User: The target is an Immunity MXAN-0049 protein domain-containing protein from Gimesia: MRHIAMLIPTDSDSTPSIDEDKSQIEWDKLNINYWIYGSGPVSPDISPNQIAVVNHPDATNWDFYFISNAWGIFSEKLTELVRPYCTGIFDFWPCTLNGAKYFIPRKIGEIDCLDKKLSQEVRYGENVGYSSFVFLEDKLPKSGIFTIPEEDNIFATADVARHILAEKLNGIEIYNAAGNRKTYENIDWDPLW

The starting design is a 63-residue minibinder: MELKKLLEILEEPLEEAGEEKIKSMTDEELEEFIFAPLFKILPRYSPSILFWYVEEVVEYLRS

In silico complex, binder last:
């Protein structure tokens, strides 16, 4: 069984996030709508000068600044680390944050690889999610980062997840996608890898 | 997300409901009661992550 990781933004009282009102990012021209991933071509008249502002001005040099749906703005270090693994899933648009070069990831594809029969579904009212993600192995990339049609979560193959963990980046945590507190006595929501 | 932050987000709805009502809810009723304010305040997380947070809060309240 291949281990698949799920990337989750770090969130604590001191975690910086993007201040949408003060940022100068043309989300509509990037086809990114309402703090969720979008897809489609970038508008040809987009400004080369996209500017991100964080809500904690002293919180600099983070590798991931949260916006929404396990998604945010990537440091140059994180971008270059993951770019070889994102072919057909994300491209990256430059922006400036605190005078430094950062990147906006844009979703351009997804992989229909969830095993809905083996994945453990949970419901609260009309909302559907998964306490355990199980994947169709013949649909998975050998090495890569991907999303699925069912949710906007970012998943990674185990080798990519280990690369990310080895860099000890700020702002992102790695979880086991199969992990679930209610279905496995010895598994916590603690980060794996 | 840290449990402390989740409880801060839920402070007002938990106080309005009161301890007696919370104790009388089934786990399913409590899960729905917790999910709604989290979904409203944290719409930027996927449903699966929100369900993971709801389970953590319910476990705490029942402890």
């Amino acid at each position: 069984m291949r281990h698949i990781a799920m990337l989750i933004p770090t969130d604590s009282d001191s975690t910086p996030s993007i201040d949408e009102d003060k940022s100068q990012i043309e989300w509509d021209k990037l086809n990114i709508n309402y703090w969720i991933y979008g897809s489609g071509p970038v508008s040809p008249d987009i400004s080369p000068n996209q500017i991100a502002v964080v809500n904690h001005p002293d919180a600099t040099n983070w590798d991931f600044y949260f916006i929404s749906n396990a998604w945010g703005i990537f440091s140059e270090k994180l971008t270059e680390l993951v770019r070889p693994y994102c072919t057909g899933i994300f491209d990256f648009w430059p922006c400036t944050l605190n005078g430094a070069k950062y990147f906006i990831p844009r979703k351009i594809g997804e992989i229909d690889c969830l095993d809905k029969k083996l994945s453990q579904e949970v419901r609260y009212g009309e909302n559907v999610g998964y306490s355990s993600f199980v994947f169709l192995e013949d649909k998975l990339p050998k090495s890569g980062i991907f999303t699925i049609p069912e949710e906007d979560n970012i998943f990674a193959t185990a080798d990519v997840a280990r690369h990310i963990l080895a860099e000890k980046l700020n702002g992102i945590e790695i979880y086991n996608a199969a992990g679930n507190r209610k279905t496995y006595e010895n598994i916590d929501w603690d980060p794996l890898w | 997300m840290e449990l402390k932050k989740l409880l801060e987000i839920l402070e007002e709805p938990l106080e309005e409901a009161g301890e007696e009502k919370i104790k009388s809810m089934t786990d399913e009723e409590l899960e729905e009661f917790i999910f709604a304010p989290l979904f409203k305040i944290l719409p930027r997380y996927s449903p699966s992550i929100l369900f993971w947070y709801v389970e953590e809060v319910v476990e705490y309240l029942r402890s």

What is the site like?

Expert: It spans strands and loops of the target, with nonpolar and aromatic residues such as M6, I8, F66 and Y124, and charged ones such as D11, D13 and R181. All structures and binding changes here are computed predictions, not lab measurements. The starting design has no reliable placement on the target, so its contacts are unknown.

User: The first step is E31V+Y45Q, in the binder's helix 3 and the following loop. Does it reduce affinity for the target?

Expert: No, predicted affinity seems steady, so the starting design stays. Binder V31 finds no lasting contact, and Q45 only grazes target D11, F66 and N69, probably too little to anchor anything.

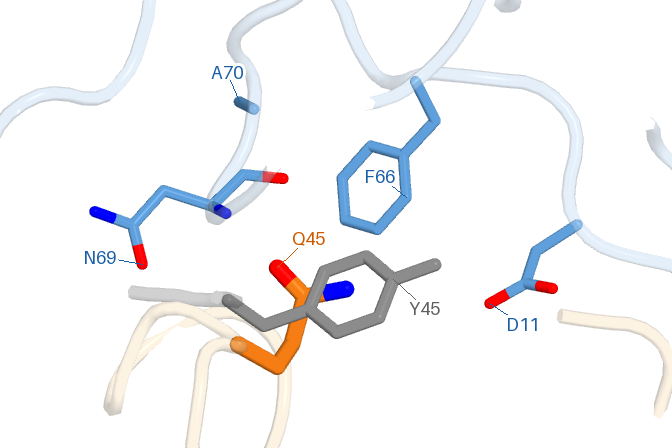
Y45Q, with the old side chain gray, the new one orange, and target D11, F66, N69 and A70 blue. These views use one predicted model apiece and draw its polar contacts as dashes; the discussion ignores those that don't recur across predictions.

User: Suppose R44D+F51H were present, in that loop and helix 4. Would this become a poorer binder?

Expert: No, it is predicted to be a far better one, and becomes the best design so far. Binder D44 rests against target F66 and S68 and forms a backbone-to-backbone hydrogen bond with N69. Binder H51 lies against target V122, Y124 and S131, hydrogen bonding to Y124. Histidine offers ring nitrogens that phenylalanine lacks, which may help, but neither swap can be credited alone.

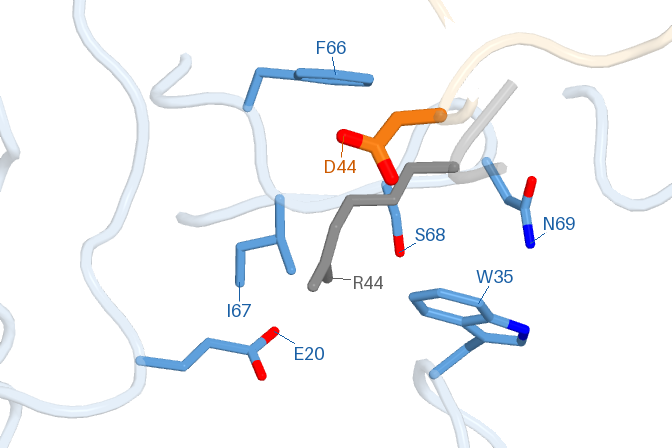
R44D beside target W35, F66, S68 and N69.

User: Binder P47, in helix 4, touches target N127 and V128. Is complex formation favoured or disfavoured by P47F?

Expert: Favoured, in the prediction, and the swap is carried forward. F47 keeps those contacts and adds target V122, Y124 and G129, so the broad ring probably covers strand surface that proline leaves bare. Elsewhere, binder V54 meets target Y124, and binder M1 and S48 gain hydrogen bonds to target D11 and N153, respectively. Binder E8 leaves the like-charged target D13, and binder D44 loses target F66.

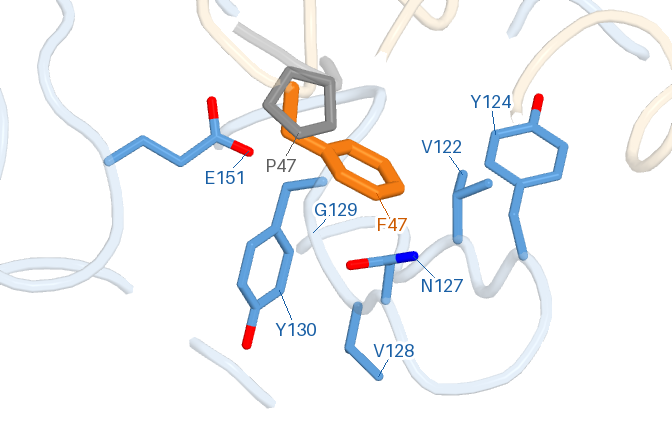
P47F beside target V122, Y124, N127, V128 and G129.

User: Binder E31 in helix 3 and V54 in helix 4 both lean on target Y124. Does E31W+V54D strengthen or weaken the complex?

Expert: It greatly weakens the modelled complex and is dropped. The binder no longer has a dependable placement. A charged aspartate against the tyrosine ring could be costly, or tryptophan could crowd it; this step cannot separate the two.

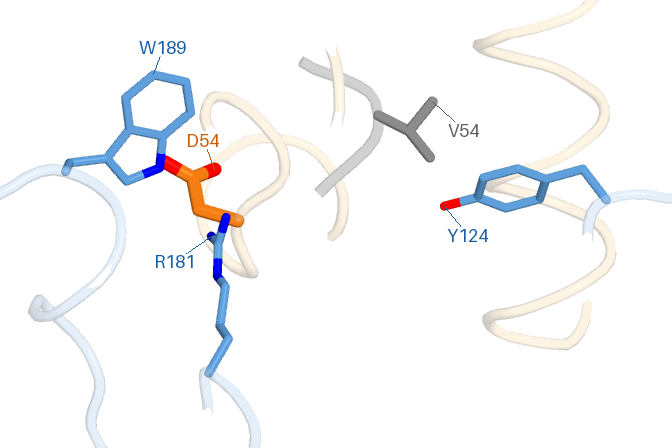
V54D laid onto the earlier design's pose, with target Y124, R181 and W189.

User: Binder Y45 touches target D11, F66 and N69, hydrogen bonding to D11, while binder F47 covers the patch around target Y124. Does Y45D+F47H reduce affinity?

Expert: Yes, predicted affinity falls sharply, and the pair is discarded. No trustworthy arrangement remains. Aspartate may repel target D11, and the smaller, more polar histidine may cover the patch poorly.

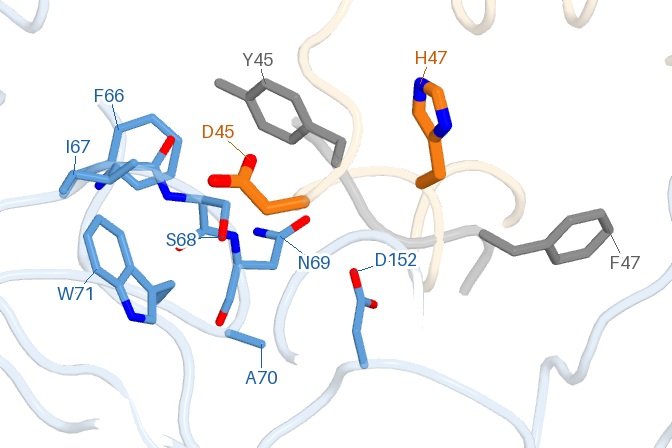
Y45D+F47H laid onto the earlier design's pose, with target F66, S68, N69 and D152.

User: Suppose F47M alone were present, replacing the ring that spans target V122, Y124 and N127 through G129. Would this be a poorer binder?

Expert: Yes, a poorer one is predicted, so F47 stays. M47 holds most of the patch but loses target V122, and binder E31 loses target Y124. A flexible hydrophobic chain apparently fits here less well than a flat ring.

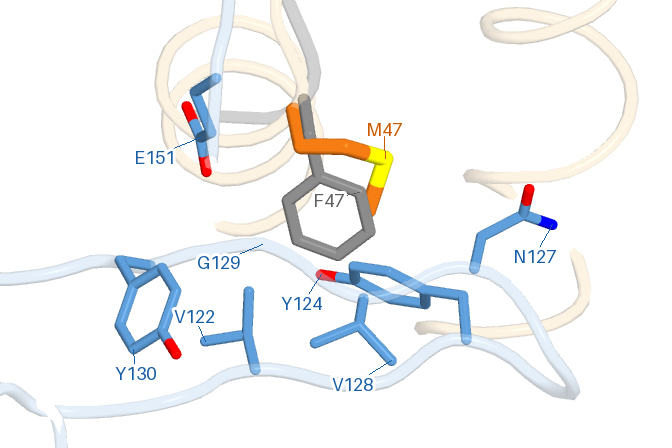
F47M beside target V122, Y124, N127, V128 and G129.

User: F47L+E55Q changes that same ring and a helix 4 residue with no stable target contact. Is complex formation favoured or disfavoured?

Expert: Disfavoured, as computed, and neither swap is kept. Binder L47 reaches only target N127, V128 and G129, binder E31 again loses target Y124, and Q55 stays uninvolved. Leucine's shorter reach is the likelier cause, though it is not isolated.

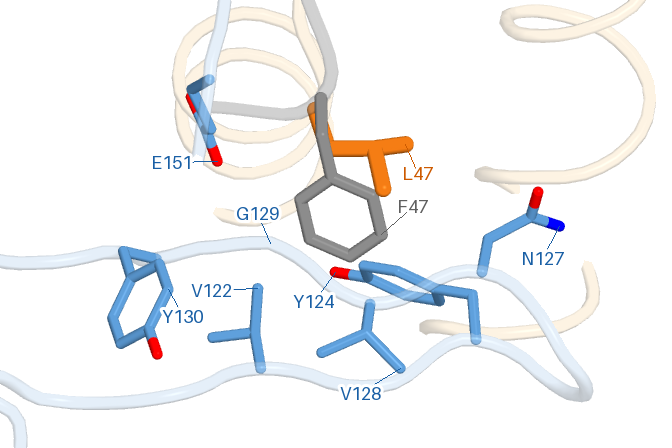
F47L with target V122, Y124, N127, V128 and G129.

User: Binder E32, in helix 3, touches target Y124. Binder S48, in helix 4, touches target F133 and hydrogen bonds to E151 and N153. Does E32V+S48I strengthen or weaken the complex?

Expert: It strengthens the predicted complex, giving a new best design so far. Binder V32 still meets target Y124, while I48 settles against target M6 and S131. Binder Y53 gains a hydrogen bond to target D11, and binder S46 loses one to target N153. Nonpolar packing may outweigh the lost hydrogen bonds, which water can replace, but either swap could supply the gain.

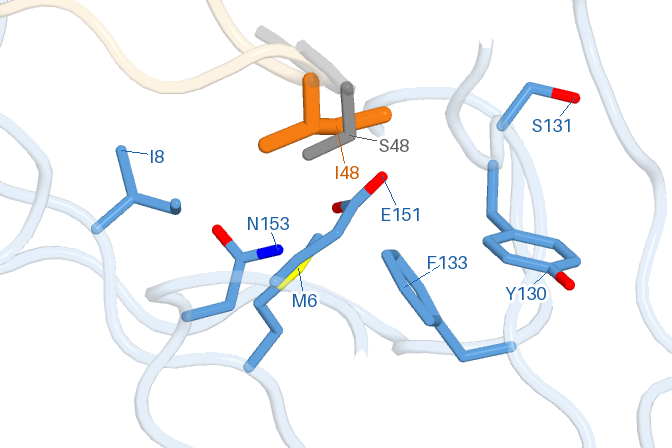
S48I beside target M6, S131, F133, E151 and N153.

User: With binder I48 now against target M6 and S131, does I48L reduce affinity?

Expert: No, computed affinity seems steady, and I48 is retained. L48 keeps both contacts and adds target F133, while binder W52 loses target M6. The spot seems to accept either shape of branched hydrophobic side chain.

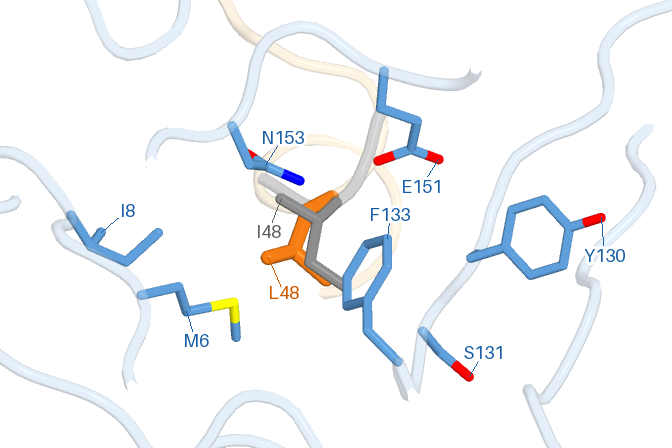
I48L beside target M6, I8, S131 and F133.

User: Binder K4, in helix 1, has no consistent contact with the target. Suppose K4R were present. Would binding be poorer?

Expert: No, it is expected to be about as good as before, and the swap is not adopted. R4 forms a salt bridge with target D13, but such pairs often add little when water competes for both charges.

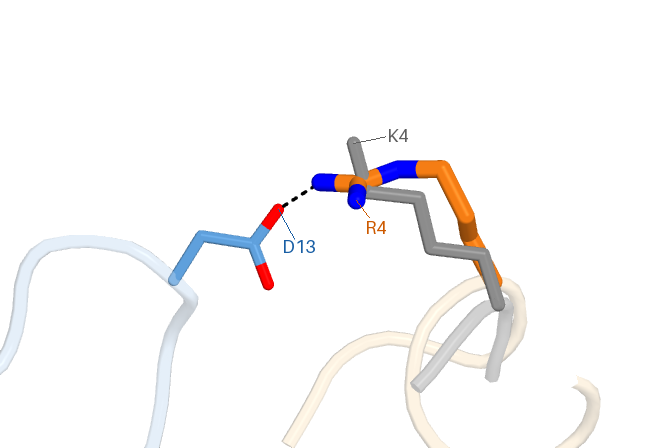
K4R beside target D13.

User: Binder E2, in the opening loop, touches target D13 and makes a backbone hydrogen bond to it. F47 still covers the patch around target Y124. Is complex formation favoured or disfavoured by E2L+F47V?

Expert: Strongly disfavoured in the prediction, so both swaps are dropped. The binder cannot be placed with confidence. Valine is probably too short to replace the ring, in keeping with the other swaps at 47, although E2L may contribute.

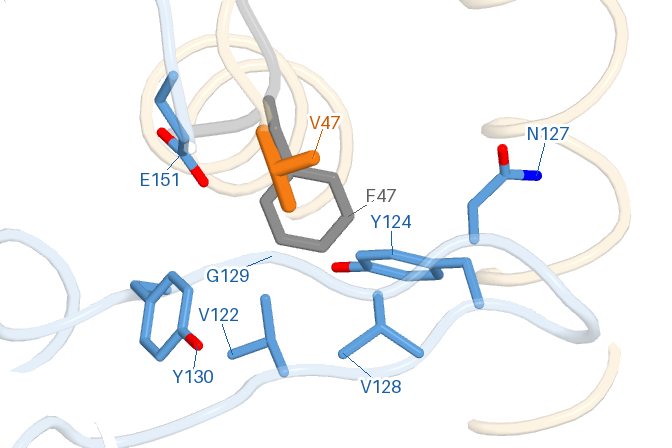
F47V beside target V122, Y124, N127, V128 and G129.

User: Binder W52, in helix 4, contacts target M6, I8, Y175 and R181, and binder E2 remains on target D13. Does E2R+W52Y strengthen or weaken the complex?

Expert: It weakens the modelled complex greatly and is set aside. Binder Y52 keeps target Y175 and R181 but loses M6 and I8, and binder R2 sits near the like-charged target R181. Binder M1 loses its hydrogen bond to target D11, while I48 picks up target F133. The smaller ring, charge repulsion or both could be responsible.

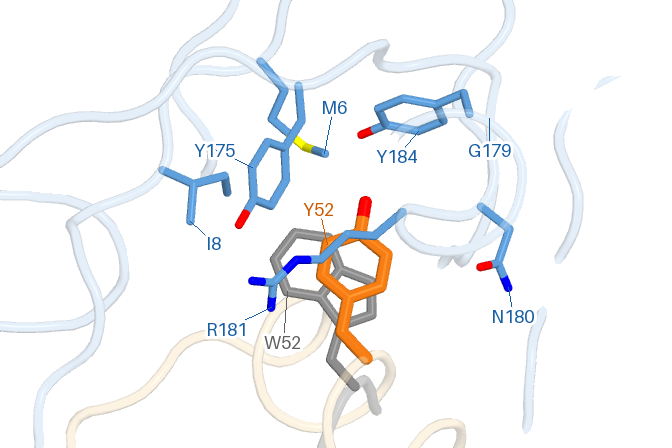
W52Y beside target M6, I8, Y175 and R181.

User: Does E2G, removing the side chain that lies against target D13, reduce affinity?

Expert: No, predicted affinity seems unchanged, and the design keeps E2. G2 preserves the backbone hydrogen bond to target D13, so the glutamate side chain looks dispensable. That points toward F47V and W52Y in the previous two steps, without ruling out harm from leucine or arginine at position 2.

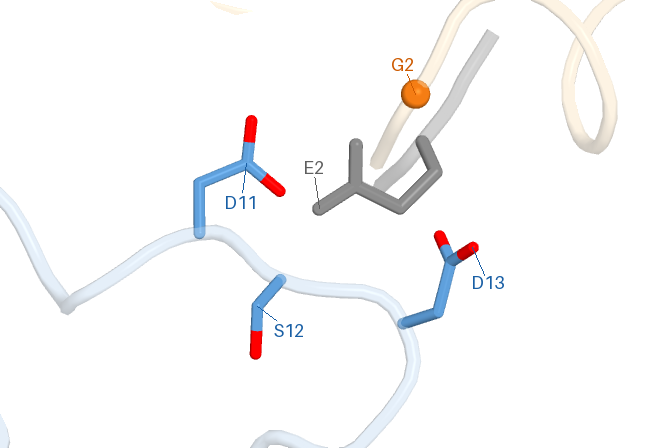
E2G beside target D11, S12 and D13.

User: Neither binder L3 in helix 1 nor E56 in helix 4 holds a target contact. Suppose L3E+E56D were present. Would this be a poorer binder?

Expert: No, it is modelled as about equally good, and the pair is not carried forward. Binder D56 forms a salt bridge with target R181, and binder W52 gains a backbone hydrogen bond to the same residue. The contacts do not explain why no benefit follows.

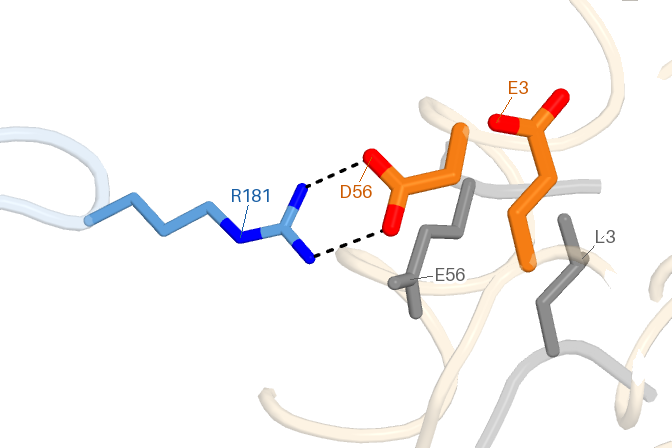
L3E+E56D with target R181.

User: Binder D44 touches target S68 and pairs its backbone with that of target N69. Is complex formation favoured or disfavoured by D44N?

Expert: Neither; predicted formation is essentially unaffected, and D44 stays. N44 makes the same contacts, suggesting that backbone pairing matters more here than negative charge.

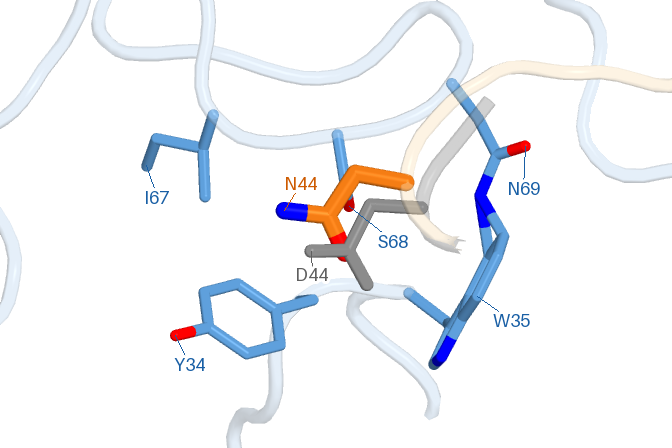
D44N beside target W35, I67, S68 and N69.

User: Binder K5, in helix 1, just brushes target D13, and loop residue Y45 now rests on target F66. Does K5R+Y45R strengthen or weaken the complex?

Expert: It is predicted to do neither, leaving the best design so far unchanged. Binder R5 lies against target D13 and binder R45 forms a salt bridge with target D11, while I48 loses target M6. The new charge pairing may simply offset lost packing.

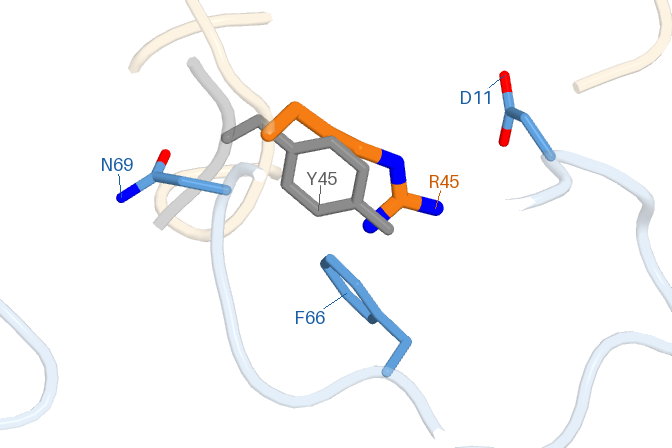
Y45R beside target D11, F66 and N69.

User: Which design is best overall?

Expert: It carries E32V+R44D+P47F+S48I+F51H: MELKKLLEILEEPLEEAGEEKIKSMTDEELEVFIFAPLFKILPDYSFIILHWYVEEVVEYLRS

It is predicted to bind far better than the start, with a confidently modelled interface.

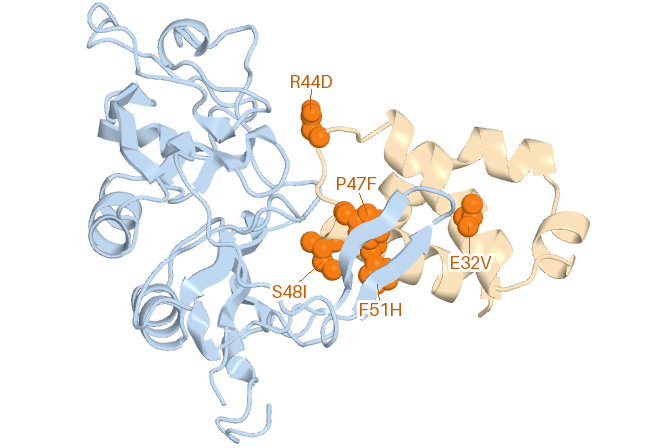
The whole final complex, with the target pale blue, the binder pale orange and side chains that differ from the start as orange spheres.

User: What does this target want from a binder?

Expert: The predictions favour an interface built on helix 4. The clearest preference is phenylalanine at binder position 47, spanning target V122, Y124 and N127 through G129. Binder E31, V32, F35 and V54 also surround target Y124, and H51 supplies a hydrogen-bonding ring, though its benefit is seen only together with R44D. Around target M6 and I8, the predictions favour isoleucine or leucine at binder position 48 and probably tryptophan at 52.

The binder's loops appear more tolerant. Aspartate or asparagine at 44 supports backbone pairing with target N69, glycine suffices at 2, and tyrosine or arginine fits at 45.

The predictions argue against smaller or nonaromatic residues at 47. Less certainly, because the swaps come in pairs, they warn against aspartate at 45 or 54, tryptophan at 31, a smaller ring at 52, and leucine or arginine at 2. Extra salt bridges to target D11, D13 or R181 bring no predicted gain in binding.